# Mutations in a minibinder against a DnaB-like N-terminal domain

## The starting design

The starting design was a helical minibinder of 90 residues, modelled against a DNA helicase DnaB-like N-terminal domain-containing protein from unclassified Acidobacteriota. All structures and binding effects described here were predicted by computation, and none was measured in an experiment.

Target sequence: MPTREEILATEAKVLQAMCAGTPEGTVWDQGMLLLGAYPFQDVIHQLIFDTLQEINTDLPAVIRQQLAARLTRKGFPAVDTEKFLAASVLAGEEAVALMKKLREWSRGEVRPDATVR

Starting binder sequence: MSSEENFYKFLYGLFSNIPFFEKEYKKKGKSIDDVLYELADALLEELDIDPEEFEDIDLDDEEEQEKLIKKYGKAYQKVIIDFYEKLRSD

The predicted pose of the binder on its target:
């Protein structure tokens, strides 16, 4: 079972890979596909993902140009975007594997039948 | 009327387009108006906001909105994040 700290660190690595790309290229499309319904545990992480969705491009130069400005317009002027815009060292396959882990972990935190109300 | 109404419209413009906010307050059976009243109260309490700053502002101008957000900076962001986390945990 992952700790909250492990989950948050994994969320950050995946977002960094989506923002800056990997050495093999962008994983933005894979991130949108795999994490579109994933409930990010950190509020800032959720904001970044939603903003990437709105920018709607996999080009790191455009993401770098727009991310902080869009977050500011949403009411979040003090997000440390540089840590997500820094070059990712993950291989593309590693980034996708982490995205799948996040999805897996969220299923383990939410009971499949959801019968308790 | 003019300054208080513009402050409310300012908040409405910021938060009406954040889908995860909507998801959370709807889970609690709240309307956006309920949430904005509570948020406005939290902002006025925690920040030294002069409502008259909003009297003559053009709220359709994104640059004017951005100026106001930046003026209050990190403190504004902290209040909003704390408000969201409280909403989530309720």
């Amino acid at each position: 079972m992952p700790t909250r700290e492990e989950i948050l660190a994994t969320e950050a690595k995946v977002l960094q890979a989506m923002c800056a790309g990997t050495p093999e290229g962008t994983v933005w499309d894979q991130g949108m596909l795999l994490l579109g319904a994933y409930p990010f545990q950190d509020v800032i992480h959720q904001l970044i993902f939603d903003t990437l969705q709105e920018i709607n491009t996999d080009l790191p130069a455009v993401i770098r140009q727009q991310l902080a400005a869009r977050l500011t317009r949403k009411g979040f002027p003090a997000v440390d975007t540089e840590k997500f815009l820094a070059a990712s060292v993950l291989a593309g396959e590693e980034a996708v594997a982490l995205m799948k882990k996040l999805r897996e972990w969220s299923r383990g935190e939410v009971r499949p039948d959801a019968t308790v109300r | 009327m003019s300054s208080e109404e513009n402050f409310y419209k300012f908040l409405y413009g910021l938060f009406s387009n954040i889908p995860f906010f909507e998801k959370e307050y709807k889970k609690k059976g709240k309307s956006i108006d309920d949430v904005l009243y509570e948020l406005a109260d939290a902002l006025l309490e925690e920040l030294d906001i002069d409502p008259e700053e909003f009297e003559d502002i053009d709220l359709d101008d994104e640059e004017e909105q951005e100026k106001l957000i930046k003026k209050y900076g990190k403190a504004y962001q902290k209040v909003i994040i704390d408000f969201y986390e409280k909403l989530r945990s309720d």

Binder helix 6 supplied much of the interface. Its Ile80 and Ile81 lay against target Phe76, its Tyr84 and Glu85 against target Val43, and its Gln77 and Arg88 hydrogen-bonded to the target backbone at Ala78 and Gln41, respectively. Binder helix 5 met target Thr72, Arg73, Gly75 and Pro77, where a target helix gives way to a loop. From helix 2, binder Phe20 reached target Val43, Gln46 and Leu47.

## The target surface around Gly75 and Phe76

The first mutant changed binder isoleucine 80, which rested on target Phe76, to lysine. It was predicted to bind worse than the starting design and could not be placed reliably on the target. In this background, trading a branched hydrocarbon for a flexible, charged side chain may have cost packing against the aromatic ring.

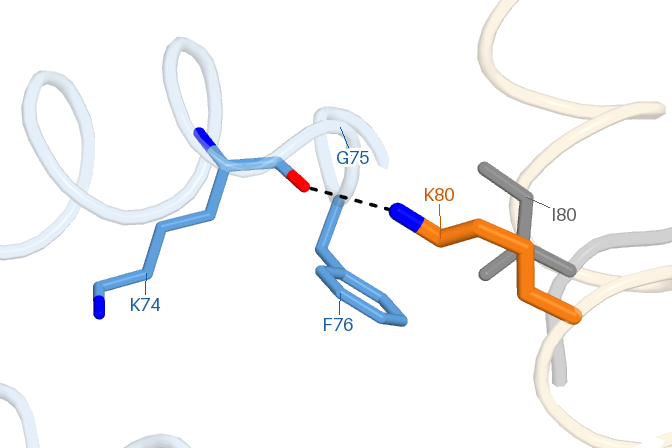
Binder isoleucine 80 to lysine beside target Lys74, Gly75 and Phe76, with the old side chain in gray, the new one in orange and target residues in blue. In every panel, a dashed line is a polar contact in that particular model; the discussion ignores those that don't recur across predictions.

In binder helix 1, leucine 14 only grazed target Arg73, Lys74 and Gly75, and it was changed to glutamine. The mutation was predicted to boost binding greatly, and this mutant became the working design. Gln14 settled against target Lys74 and Gly75, while binder Glu66 gained a salt bridge to target Arg73. A polar amide probably suits this helix end, with its basic side chains and accessible backbone, better than a hydrocarbon does.

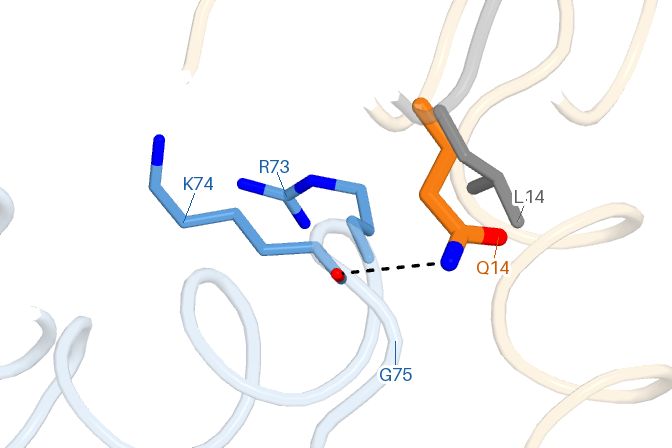
Binder leucine 14 to glutamine, with target Arg73, Lys74 and Gly75.

The next mutant returned binder glutamine 14 to leucine and changed tyrosine 76, a helix 6 residue lying on target Gly75, to isoleucine. By the model it was far less likely to bind than the working design, and its position was uncertain. Giving up the glutamine's contacts could account for much of the decline, so the effect of Ile76 remained unresolved.

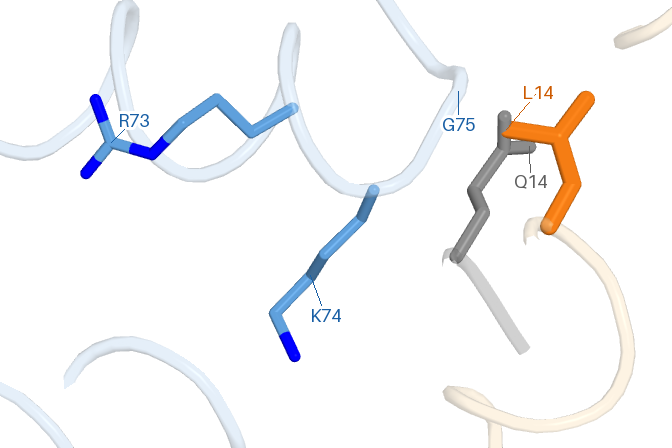
Binder glutamine 14 to leucine, with target Arg73, Lys74 and Gly75.

Glutamine 14 to leucine was also paired with binder glutamine 77 to serine. Gln77 had touched target Phe76 and Ala78 and hydrogen-bonded to the backbone of Ala78 and Val79. Predicted binding was much worse, with no dependable arrangement of the complex. Serine may be too short to reach that backbone, although the reversion at position 14 was a plausible cause on its own.

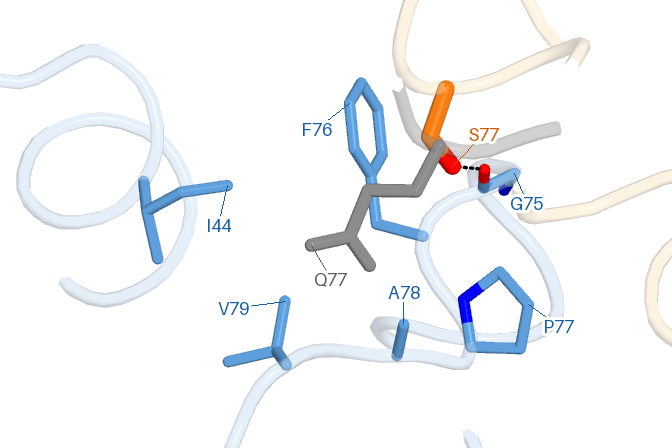
Binder glutamine 77 to serine, with target Ile44 and the loop from Gly75 to Val79.

Binder isoleucine 69 to glycine was combined with isoleucine 81 to glutamine. Ile69, in helix 5, had covered target Thr72, Arg73, Gly75 and Pro77, and Ile81 had sat against target Ile44 and Phe76. The pair was predicted to be very harmful, and no well-defined complex emerged. Removing one nonpolar side chain and making another polar probably weakened both patches, and glycine may also have loosened the helix.

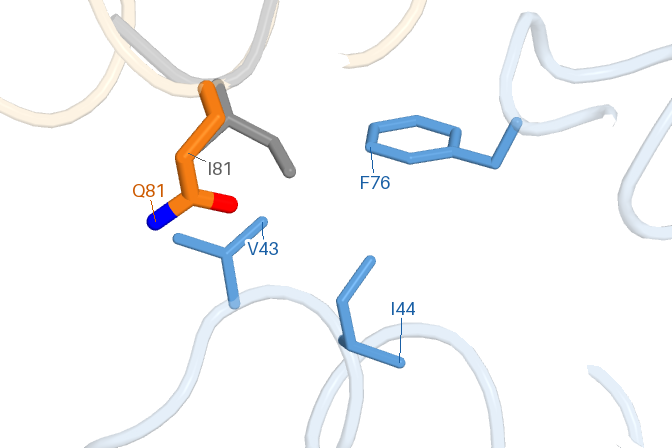
Binder isoleucine 81 to glutamine, overlaid on the earlier design's pose, with target Val43, Ile44 and Phe76.

Another mutant changed binder isoleucine 69 to threonine and glutamine 77 to phenylalanine, replacing two residues that contacted the target loop from Gly75 to Val79. It was predicted to bind far worse, and its placement was unreliable. Phenylalanine cannot make the amide's hydrogen bonds, and threonine offers less nonpolar surface than isoleucine. Either loss could have been responsible.

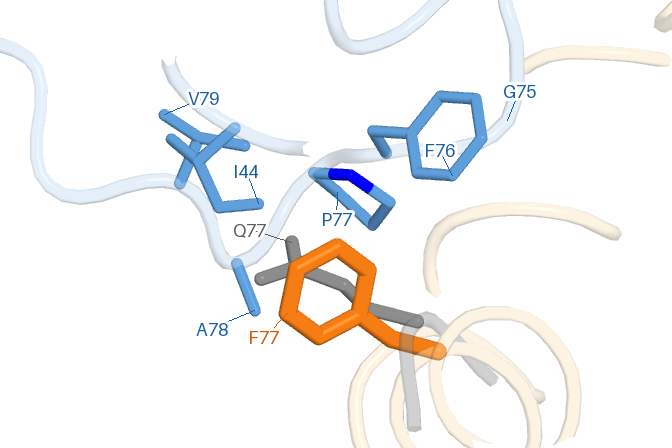
Binder glutamine 77 to phenylalanine, with target Ile44 and the loop from Gly75 to Val79.

## The target helices bearing Val43 and Arg73

Binder phenylalanine 20 to serine was introduced with glutamate 64 to alanine. Phe20 had leaned on target Val43, Gln46 and Leu47, whereas Glu64, in helix 5, had no consistent partner on the target. This mutant was predicted to bind better, and both mutations entered the working design. Ser20 stayed against target Gln46 and formed a hydrogen bond to Asp50. A small hydroxyl group may fit this polar part of the helix better than a bulky ring, though an indirect contribution from the helix-favoring Ala64 could not be excluded.

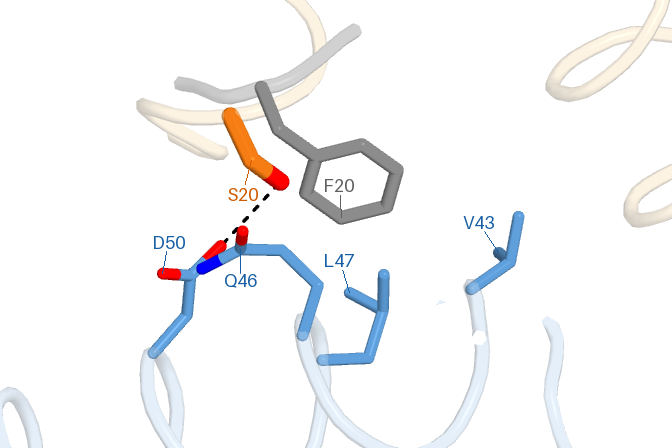
Binder phenylalanine 20 to serine, with target Val43, Gln46, Leu47 and Asp50.

In binder helix 5, glutamate 62 and glutamate 66 were both changed to proline. Each had packed against target Arg73 and formed a salt bridge with it, and Glu66 had also touched target Ala69 and Thr72. The mutations were predicted to diminish binding. Pro62 made no lasting contact, and Pro66 kept only the packing on Arg73. The lost charge pairing was a likely cause, perhaps along with distortion of the helix by proline.

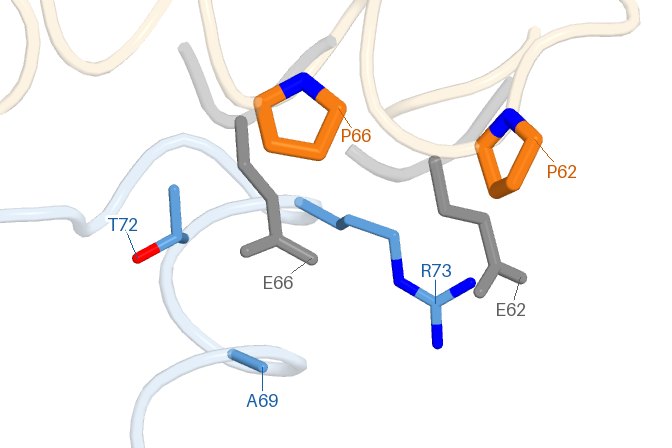
Binder glutamate 62 to proline and glutamate 66 to proline, with target Ala69, Thr72 and Arg73.

Binder tyrosine 76, on target Gly75, and isoleucine 81, on target Ile44 and Phe76, were each changed to aspartate. The model made this mutant much less likely to bind and gave it no trustworthy orientation. Carboxylates are costly to bury against nonpolar surfaces and aspartate is a poor helix former, which may explain the result at either position.

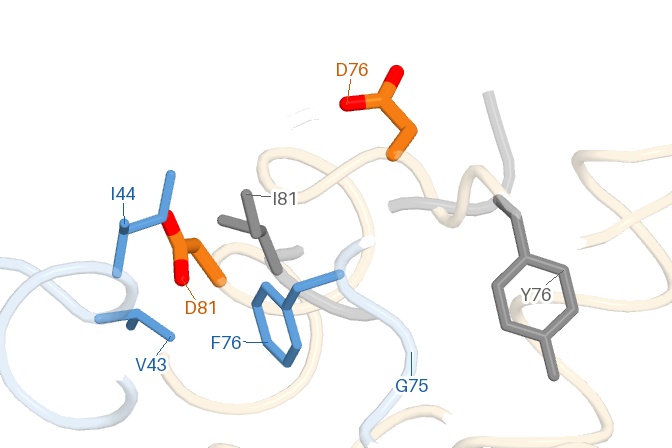
Binder tyrosine 76 to aspartate and isoleucine 81 to aspartate, overlaid on the earlier design's pose, with target Val43, Ile44, Gly75 and Phe76.

## Target Lys74 and the binder scaffold

Binder asparagine 17 to leucine was combined with isoleucine 80 to lysine. Asn17, in helix 1, had made no persistent contact, and Ile80 still lay on target Phe76. Together the mutations were predicted to be helpful, and both were carried into the working design.

Leu17 packed against target Lys74 and made a backbone hydrogen bond to it. Lys80 hydrogen-bonded to the backbone of the same residue while staying on target Phe76. Binder Ile18 also gained contact with Phe76, although binder Glu62 and Glu66 stopped packing against target Arg73. Lysine can lay its hydrocarbon stem on a ring while its amine reaches a carbonyl. Since Lys80 alone had been predicted to be harmful in the starting design, either its value depended on the other mutations or Leu17 outweighed its cost.

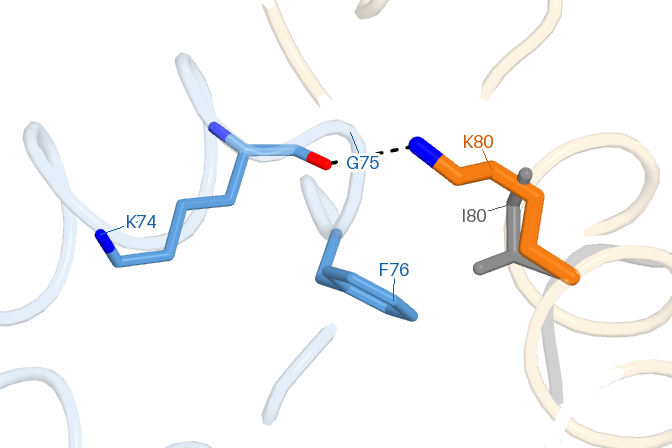
Binder isoleucine 80 to lysine, with target Lys74, Gly75 and Phe76.

The following mutant changed binder proline 19 to serine in helix 2 and leucine 43 to isoleucine in helix 3. Neither original residue was in regular contact with the target. Binding was predicted to diminish sharply. The new residues also stayed out of the interface, but binder Ile18 lost its packing on target Lys74. Proline may have held the neighboring loop in shape, or the change in helix 3 may have disturbed the fold.

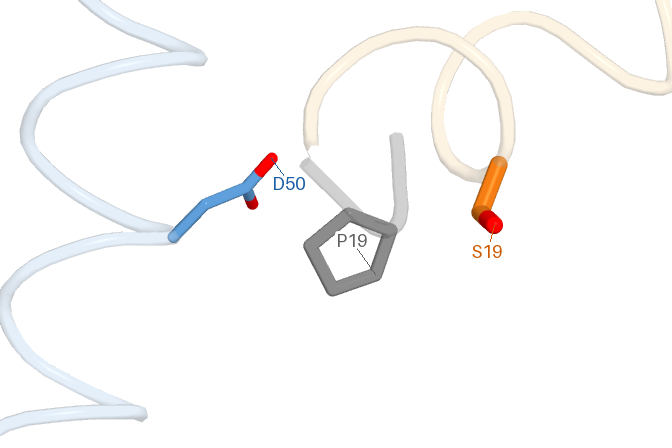
Binder proline 19 to serine, with target Asp50.

Binder leucine 17, which held target Lys74 through packing and a backbone hydrogen bond, was changed to phenylalanine. The mutant was less likely to bind, by the model. Phe17 merely brushed target Glu54 and Lys74 and the hydrogen bond was gone, although binder Glu66 regained packing on target Arg73. The larger, rigid ring probably could not sit as closely as leucine.

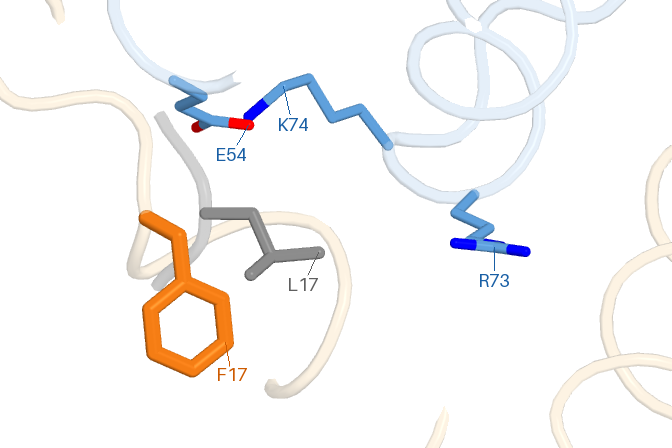
Binder leucine 17 to phenylalanine, with target Glu54, Arg73 and Lys74.

Valine 35 to alanine altered a residue of binder helix 3 that had no sustained contact with the target. This single mutation was predicted to be very harmful. Ala35 likewise lay away from the interface, yet binder Leu17 lost its packing on target Lys74, while binder Glu62 gained packing on target Arg73. The effect was presumably indirect, with valine supporting the internal packing that positions helix 1.

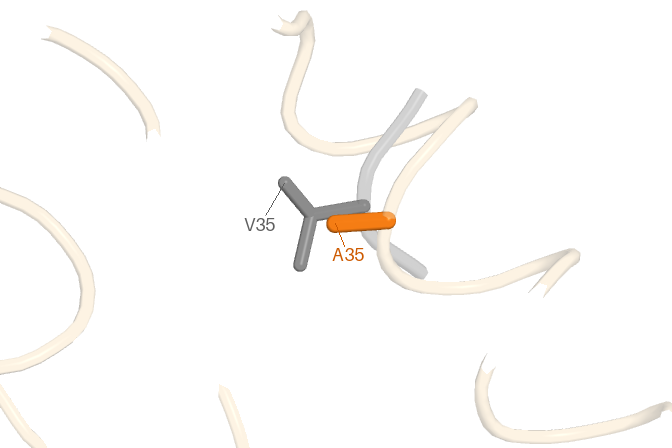
Binder valine 35 to alanine, with no target residue near enough to be drawn.

Also in binder helix 3, glutamate 45, which did not engage the target, was changed to lysine. The charge reversal was predicted to be harmless but of no clear benefit, and it was not retained. Lys45 found no stable partner on the target, though binder Lys80 added a contact with target Gly75. The charge at position 45 appeared to matter little.

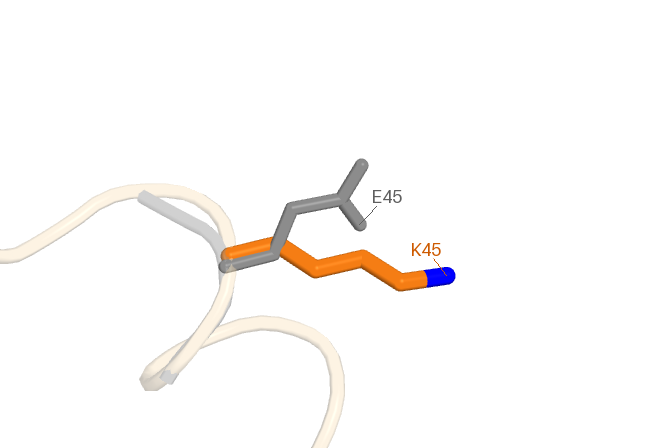
Binder glutamate 45 to lysine, with no target residue close enough to appear.

## The target segment from Thr72 to Pro77

Binder glutamine 14 to methionine was tested with glutamate 85 to lysine. Gln14 had rested on target Lys74, and Glu85, in helix 6, on target Val43. The mutant was predicted to bind far worse, and the model did not settle on a convincing complex. Methionine, like leucine, lacks the polar amide, so the result was consistent with a preference for glutamine at position 14. The charge reversal at position 85 could also have contributed.

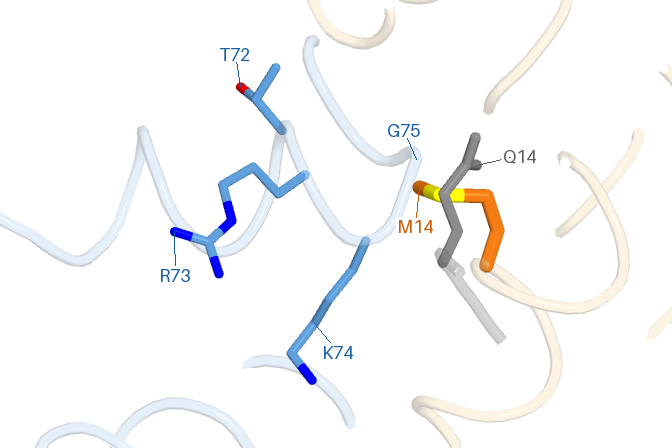
Binder glutamine 14 to methionine, with target Thr72, Arg73, Lys74 and Gly75.

Binder leucine 17 to lysine was paired with isoleucine 69 to valine. Leu17 had lain against target Lys74, and Ile69 against target Thr72, Arg73, Gly75 and Pro77. The combination was predicted to diminish binding. Lys17 kept the backbone hydrogen bond but lost the packing, and Val69 no longer reached target Arg73, which binder Glu62 and Glu66 again packed against. A positive charge beside target Lys74, the shorter side chain at position 69, or both may have been unfavorable.

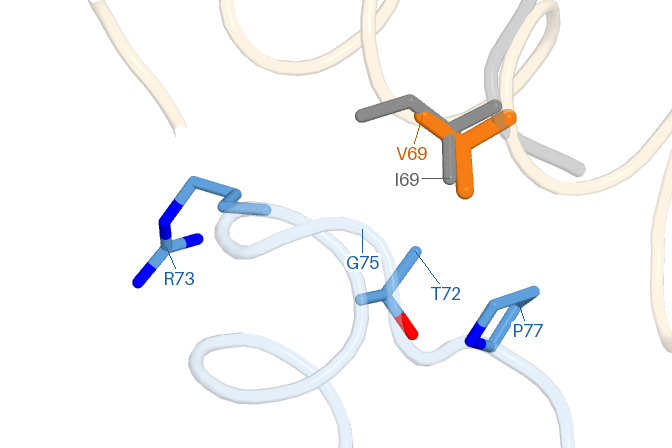
Binder isoleucine 69 to valine, with target Thr72, Arg73, Gly75 and Pro77.

## The complete interface

The best design overall carried leucine 14 to glutamine, asparagine 17 to leucine, phenylalanine 20 to serine, glutamate 64 to alanine and isoleucine 80 to lysine. It was predicted to bind far better than the starting design, and its interface was modelled with confidence.

Final binder sequence: MSSEENFYKFLYGQFSLIPSFEKEYKKKGKSIDDVLYELADALLEELDIDPEEFEDIDLDDEEAQEKLIKKYGKAYQKVKIDFYEKLRSD

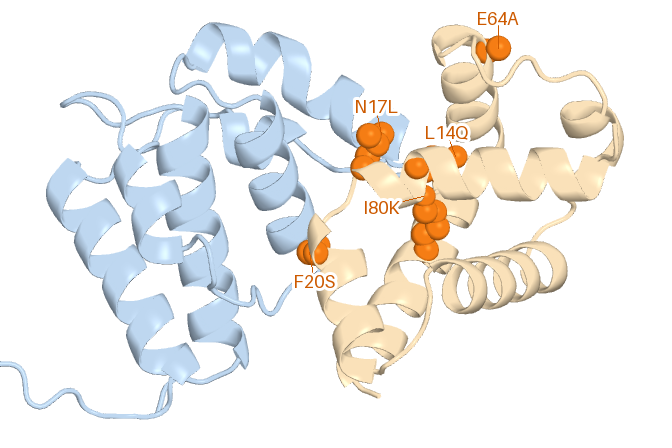
The whole final complex, with the target in pale blue, the binder in pale orange and the side chains that differ from the start as orange spheres.

The predictions favored a binder that surrounds target Lys74, Gly75 and Phe76 with close packing and hydrogen bonds to the backbone. Single mutations gave the clearest support to glutamine at binder position 14 and to leucine over phenylalanine at 17. Evidence for the other contact positions came from combined mutations. It pointed to isoleucines at binder positions 69 and 81 for nonpolar packing, tyrosine at 76 over target Gly75, and glutamine at 77 for the backbone of the target loop. It also supported a small hydrogen-bond donor at binder position 20 facing target Asp50, and glutamate in helix 5 near target Arg73. Lysine at binder position 80 was favored only in the later background that included Leu17.

The predictions argued against nonpolar replacements at binder position 14, a ring or positive charge at 17, smaller residues at 69, polar or acidic residues at 81, and prolines at 62 and 66, although most of these were tested only in pairs. They also favored preserving binder Val35, and possibly Pro19 and Leu43, which made no regular contact with the target but appeared to hold the contacting residues in place.